The target is YabA from Staphylococcaceae, a protein that helps control the initiation of DNA replication.

Target sequence: MDRERLFTHISKLEADMNHMYEELQTLKELSVRLVEENVSLQMEKDNYEQLLAKEESEKAKSFKQNTLNNLYDEGFHVCSIHFGTHRHGEDCLFCQGFLQHRNN

The site combines a helical stretch from Glu56 to Leu71, a loop bearing Val78, Phe83 and Gly84, and the helical residues Phe98 and Arg102. The binder is a helical miniprotein of 91 residues.

Starting binder: SRELAKLKRFMMQVKVMLAWVAEFTDDEDAVIFLYRQYLRAKALYERAEFMSKEEILEKVQEIIDEIEEYEPDEDARRIIEFGLSKIKELQ

No experiment backs these structures or outcomes; all are computed predictions. Each round is compared with the baseline, the best design so far. Replacements always refer to the binder.

## Round 1

Q: What affinity change is expected from L18M with E23Q?

A: An increase, and both replacements enter the baseline. In the binder's first helix, Met18 lies against target Phe63 as leucine did. Gln23 still touches target Leu68 and Arg102 but gives up the salt bridge to the latter. New bonds from binder Asp26 to target Lys64 and binder Glu28 to target Ser57 may compensate.

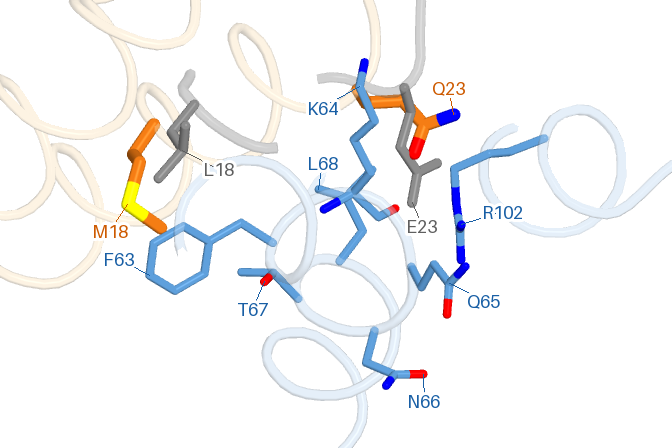
E23Q and L18M near target Phe63, Leu68 and Arg102, with old side chains gray, new ones orange and target residues blue. Only one of the repeated predictions is pictured each time, with dashes for its possible hydrogen bonds; the text goes by what most predictions agree on, which may be fewer bonds.

## Round 2

Q: Does V16Y with Q23W strengthen or weaken the modelled complex?

A: It weakens it greatly, so the baseline stays. The variant has no reliable placement on the target. Val16 had rested on target Phe83 and Gly84, and Gln23 on Leu68 and Arg102; one or both large rings may be too bulky there.

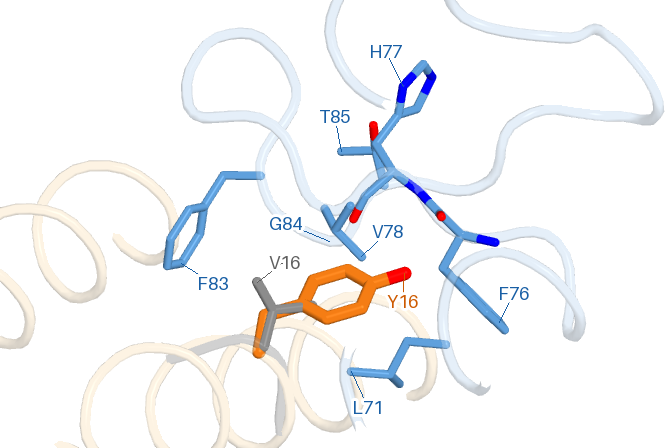
V16Y, overlaid on the baseline pose, near target Phe83 and Gly84.

## Round 3

Q: What is the expected binding outcome of K15M with V16I?

A: Probably much improved binding, and both are kept. Ile16 holds target Phe83 and trades Gly84 for Val78. Met15 lacks lysine's contact with target Leu71, which binder Met12 now reaches. Removing a charge beside this greasy patch may help, as may the extra methyl group at 16.

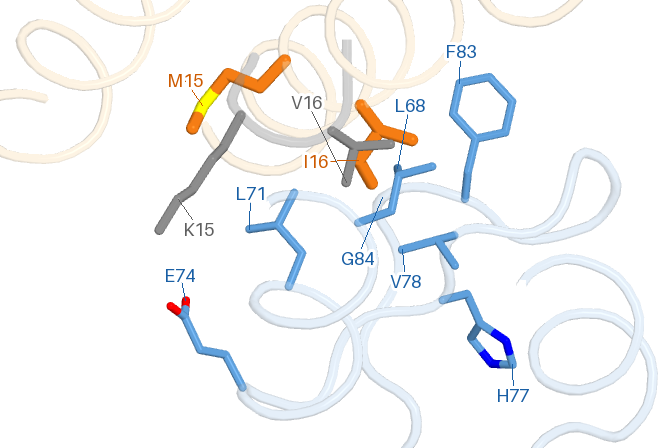
V16I and K15M near target Leu71, Val78 and Phe83.

## Round 4

Q: Claim: the A22D, Y35N variant and the baseline are predicted to bind about equally. True or false?

A: False; the variant is far worse and is dropped. No dependable pose emerges. Ala22 had nestled against target Phe63 and Lys64, while Tyr35, in the second helix, spanned Glu56, Lys59, Ala60 and Phe63. Crowding the first spot with a charge or removing the broad ring could each be costly.

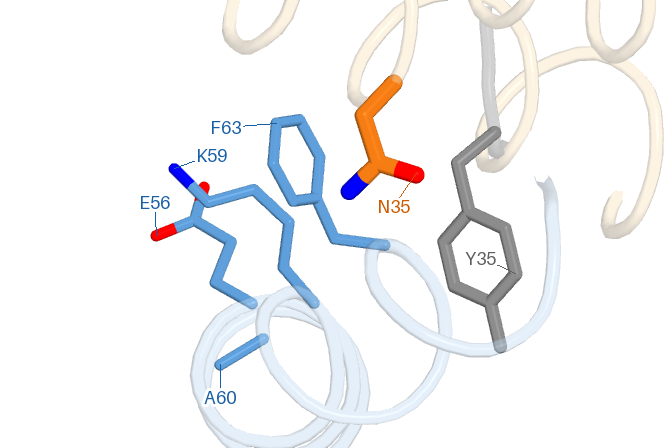
Y35N near target Glu56, Lys59, Ala60 and Phe63.

## Round 5

Q: True or false: Q23A with I80M would outperform the baseline in predicted binding.

A: False, the two tie, and the baseline stands. Ala23 keeps a backbone hydrogen bond to target Lys64 and still touches Arg102, but loses Leu68 and the hydrogen bond to Arg102, which therefore seem dispensable. Binder position 80 makes no lasting contact either way.

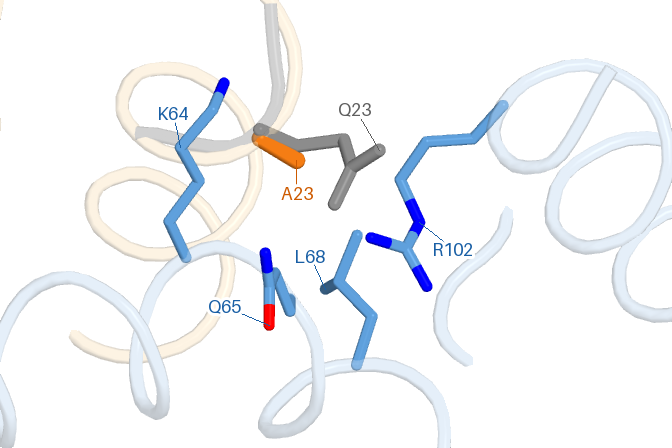
Q23A near target Lys64, Leu68 and Arg102.

## Round 6

Q: Is I16V with F24L a predicted help, a hindrance or neither?

A: Neither, really, so neither is adopted. Val16 reaches target Val78 and Phe83 just as isoleucine does, hinting that K15M mattered more in round 3. Leu24 loses the ring's contacts with target Phe98 and Arg102 at no evident cost.

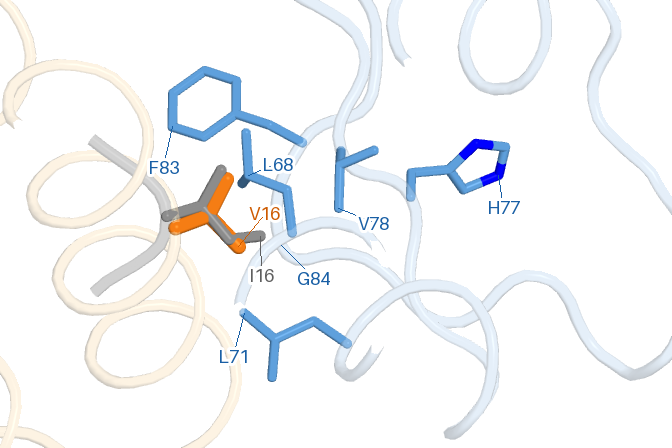
I16V near target Val78 and Phe83.

## Round 7

Q: How is affinity expected to change with A19E and V31I?

A: It falls sharply, and the baseline holds. Glu19 takes alanine's place against target Phe63, Thr67 and Leu68, adding a salt bridge to Arg102. That bridge may not repay burying a charge among largely nonpolar groups. Ile31, in the second helix, keeps target Ala60 but loses Lys64, and could share the blame.

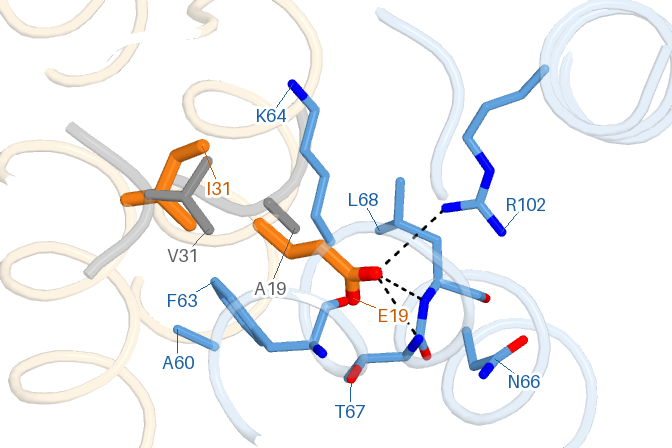
A19E and V31I near target Ala60, Phe63, Leu68 and Arg102.

## Round 8

Q: Does M18S with A19V strengthen or weaken the computed complex?

A: It does neither, leaving the baseline unchanged. Ser18, like methionine, only grazes target Phe63. Val19 keeps alanine's contacts with target Phe63, Thr67 and Leu68, so this spot apparently accepts a little uncharged bulk.

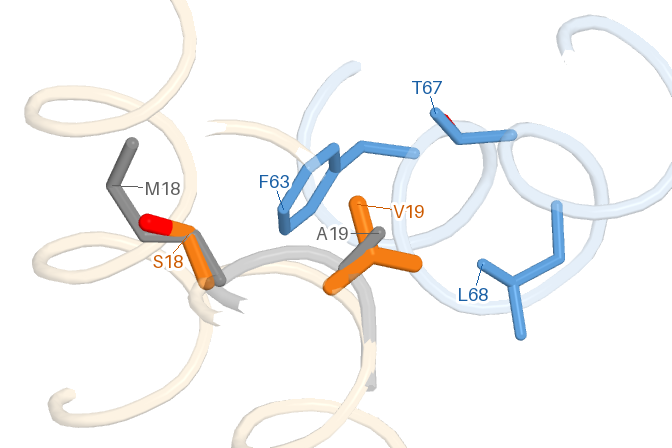
A19V and M18S near target Phe63, Thr67 and Leu68.

## Round 9

Q: What binding outcome is expected of W20V with Q23Y?

A: Probably unchanged binding; the pair is set aside. Val20 retains target Leu68 and Phe98 but loses Ser80, Phe83 and a hydrogen bond to the Val78 backbone. Tyr23 leaves target Leu68 and bonds to the backbone of Arg102. Either the tryptophan matters less than its reach suggests, or tyrosine offsets its loss.

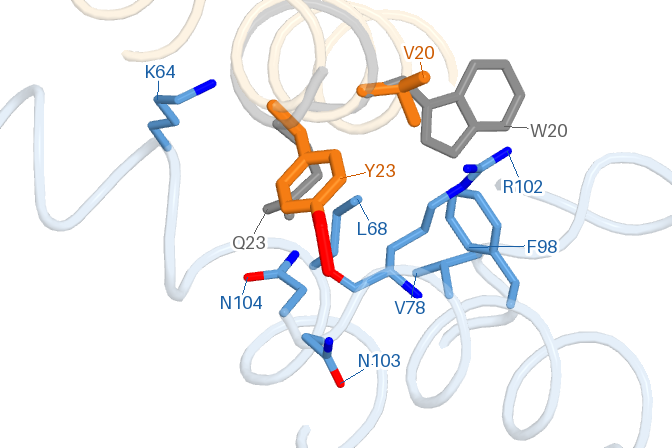
Q23Y and W20V near target Leu68, Val78, Phe98 and Arg102.

## Round 10

Q: Claim: I16L with Y35I matches the baseline in predicted binding. True or false?

A: False; the variant is worse and is discarded. Leu16 preserves contact with target Val78 and Phe83. Ile35 keeps target Lys59 and Phe63 but loses Glu56 and Ala60, and the backbone at binder positions 22 and 23 lets go of target Lys64. Losing the ring is the likelier cause, though leucine's shape may contribute.

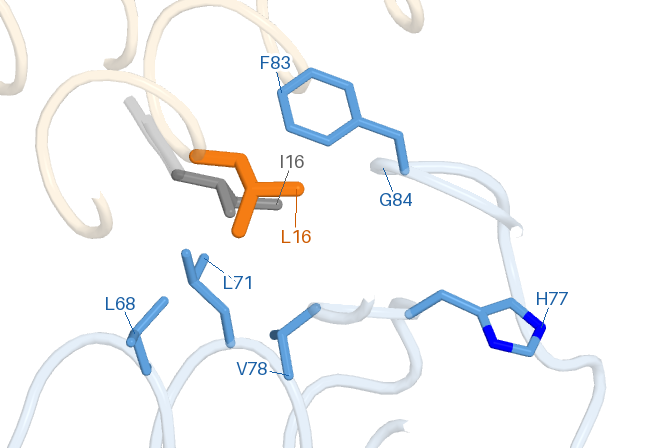
I16L near target Val78 and Phe83.

## Round 11

Q: True or false: Y38I with G83Y is expected to outperform the baseline.

A: False, it underperforms, so the baseline remains. Ile38, in the second helix, keeps target Phe63 but loses Thr67. In the fourth helix, Tyr83 reaches target Ser80 and Phe83, which glycine did not, while binder Trp20 loses both. The new ring may simply displace an existing partner.

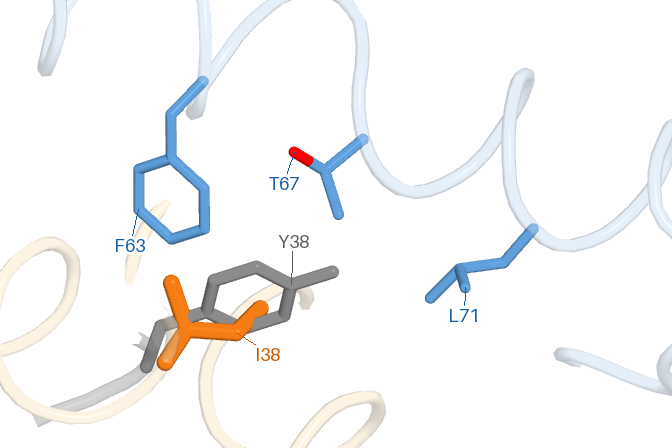
Y38I near target Phe63 and Thr67.

## Round 12

Q: What is the computed verdict on M12L with F24Y: help, hindrance or neither?

A: Neither, and the baseline carries on. Leu12 keeps target Phe76 and Gly84 but misses methionine's contact with Leu71. Tyr24 only brushes target Phe98, where phenylalanine met both it and Arg102. Both positions seem to have some latitude.

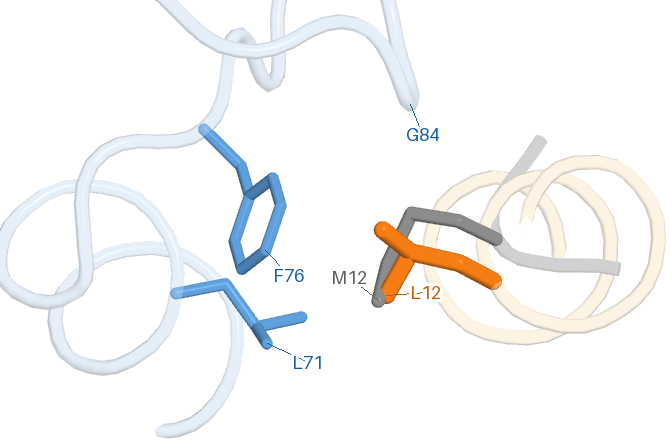
M12L near target Leu71, Phe76 and Gly84.

## Round 13

Q: What affinity change is expected for I16V with M17I?

A: An increase, and this becomes the baseline. Val16 adds target Gly84 to Val78 and Phe83. Ile17 settles against target Phe83, whereas methionine had no stable contact. Since I16V brought no gain in round 6, better nonpolar cover of that ring by Ile17 is a plausible explanation.

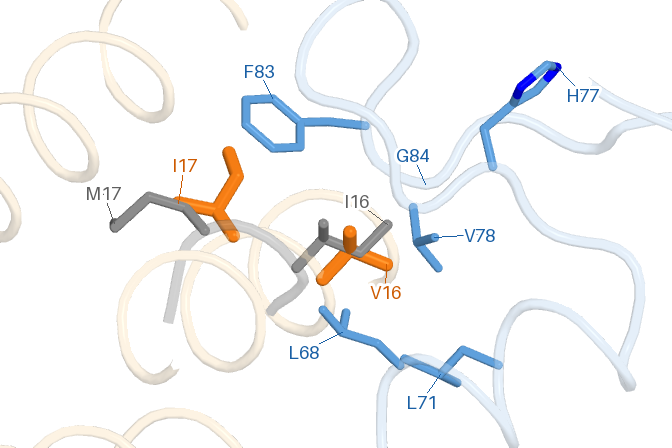
I16V and M17I near target Val78, Phe83 and Gly84.

## Round 14

Q: Is E28T with K86F predicted to strengthen or weaken the complex?

A: Neither, so the baseline is retained. Thr28, in the second helix, loses glutamate's hydrogen bond to target Ser57. Phe86, in the fourth, leans on target Phe83 as lysine did. An aromatic partner here offers no apparent advantage.

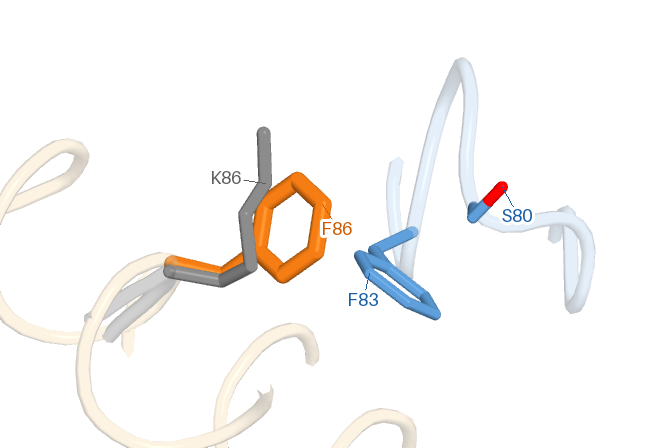
K86F near target Ser80 and Phe83.

## Round 15

Q: What is the expected binding outcome of R9K with A19S?

A: Probably no change, and neither is carried forward. Lys9 rests on target Thr85, which arginine only skims. Ser19 keeps alanine's contacts with target Phe63, Thr67 and Leu68, suggesting that a small, neutral polar group also fits.

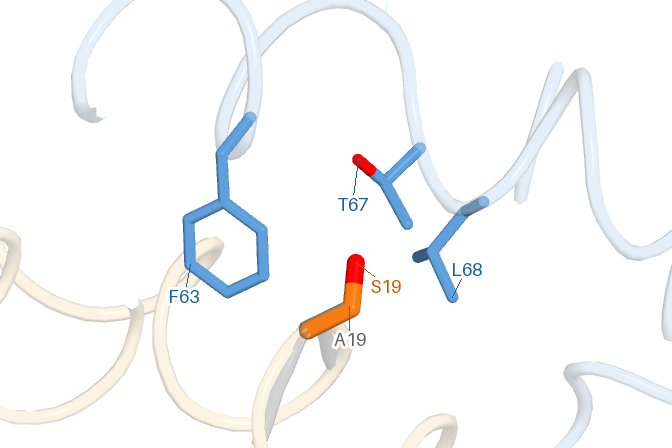
A19S near target Phe63, Thr67 and Leu68.

## Round 16

Q: Claim: A22N with Q23D leaves predicted binding about the same. True or false?

A: False; the variant is far worse and is rejected. Asn22 hydrogen-bonds to target Thr67 and the Phe63 backbone, but loses alanine's packing on Phe63 and backbone bond to Lys64. Asp23 forms a salt bridge with target Arg102 yet loses Phe98. Binder Ala19 also leaves target Phe63, so the new polar bonds may come at the expense of a close fit.

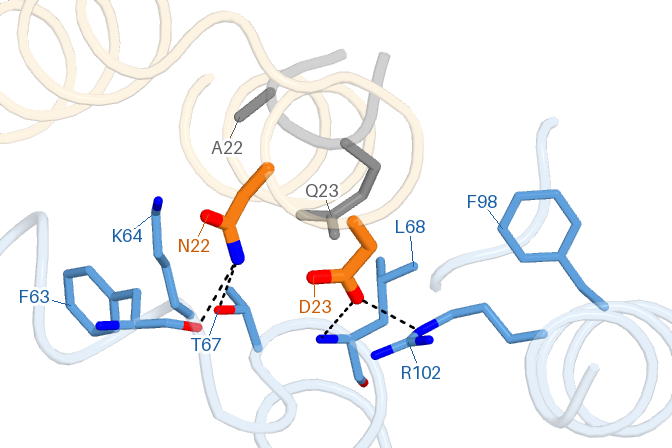
Q23D and A22N near target Phe63, Lys64, Thr67 and Arg102.

## What the target wants

The best design comes from round 13 and is predicted to bind far better than the start. It carries K15M, M17I, L18M and E23Q, with valine restored at 16.

Final binder: SRELAKLKRFMMQVMVIMAWVAQFTDDEDAVIFLYRQYLRAKALYERAEFMSKEEILEKVQEIIDEIEEYEPDEDARRIIEFGLSKIKELQ

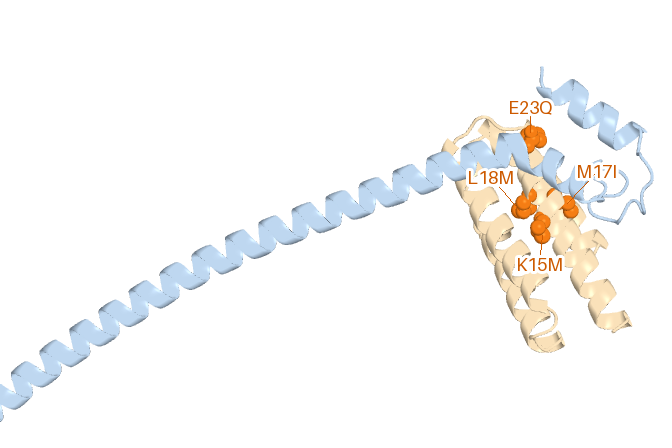
The final complex, target pale blue and binder pale orange, with side chains that differ from the start as orange spheres.

The predictions favor nonpolar cover of the target loop and its neighbors: binder Met12 on Leu71 and Phe76, Val16 and Ile17 on Phe83, and Trp20 between Phe83 and Phe98, with methionine rather than lysine at 15. Along the target helix, they favor a small uncharged residue at binder 19, alanine at 22, and Tyr35 and Tyr38 against target Phe63. Binder 23 does well with a neutral residue such as glutamine, and positions 18, 24, 28 and 86 appear forgiving.

The predictions argue against tyrosine at 16 combined with tryptophan at 23, glutamate at 19, larger polar residues at 22, shrinking the tyrosines at 35 and 38, and a ring at binder 83. Because replacements come in pairs, each individual preference remains an inference. Salt bridges to target Arg102 appear in two of the poorest variants, so pursuing that charge looks less useful than preserving snug packing.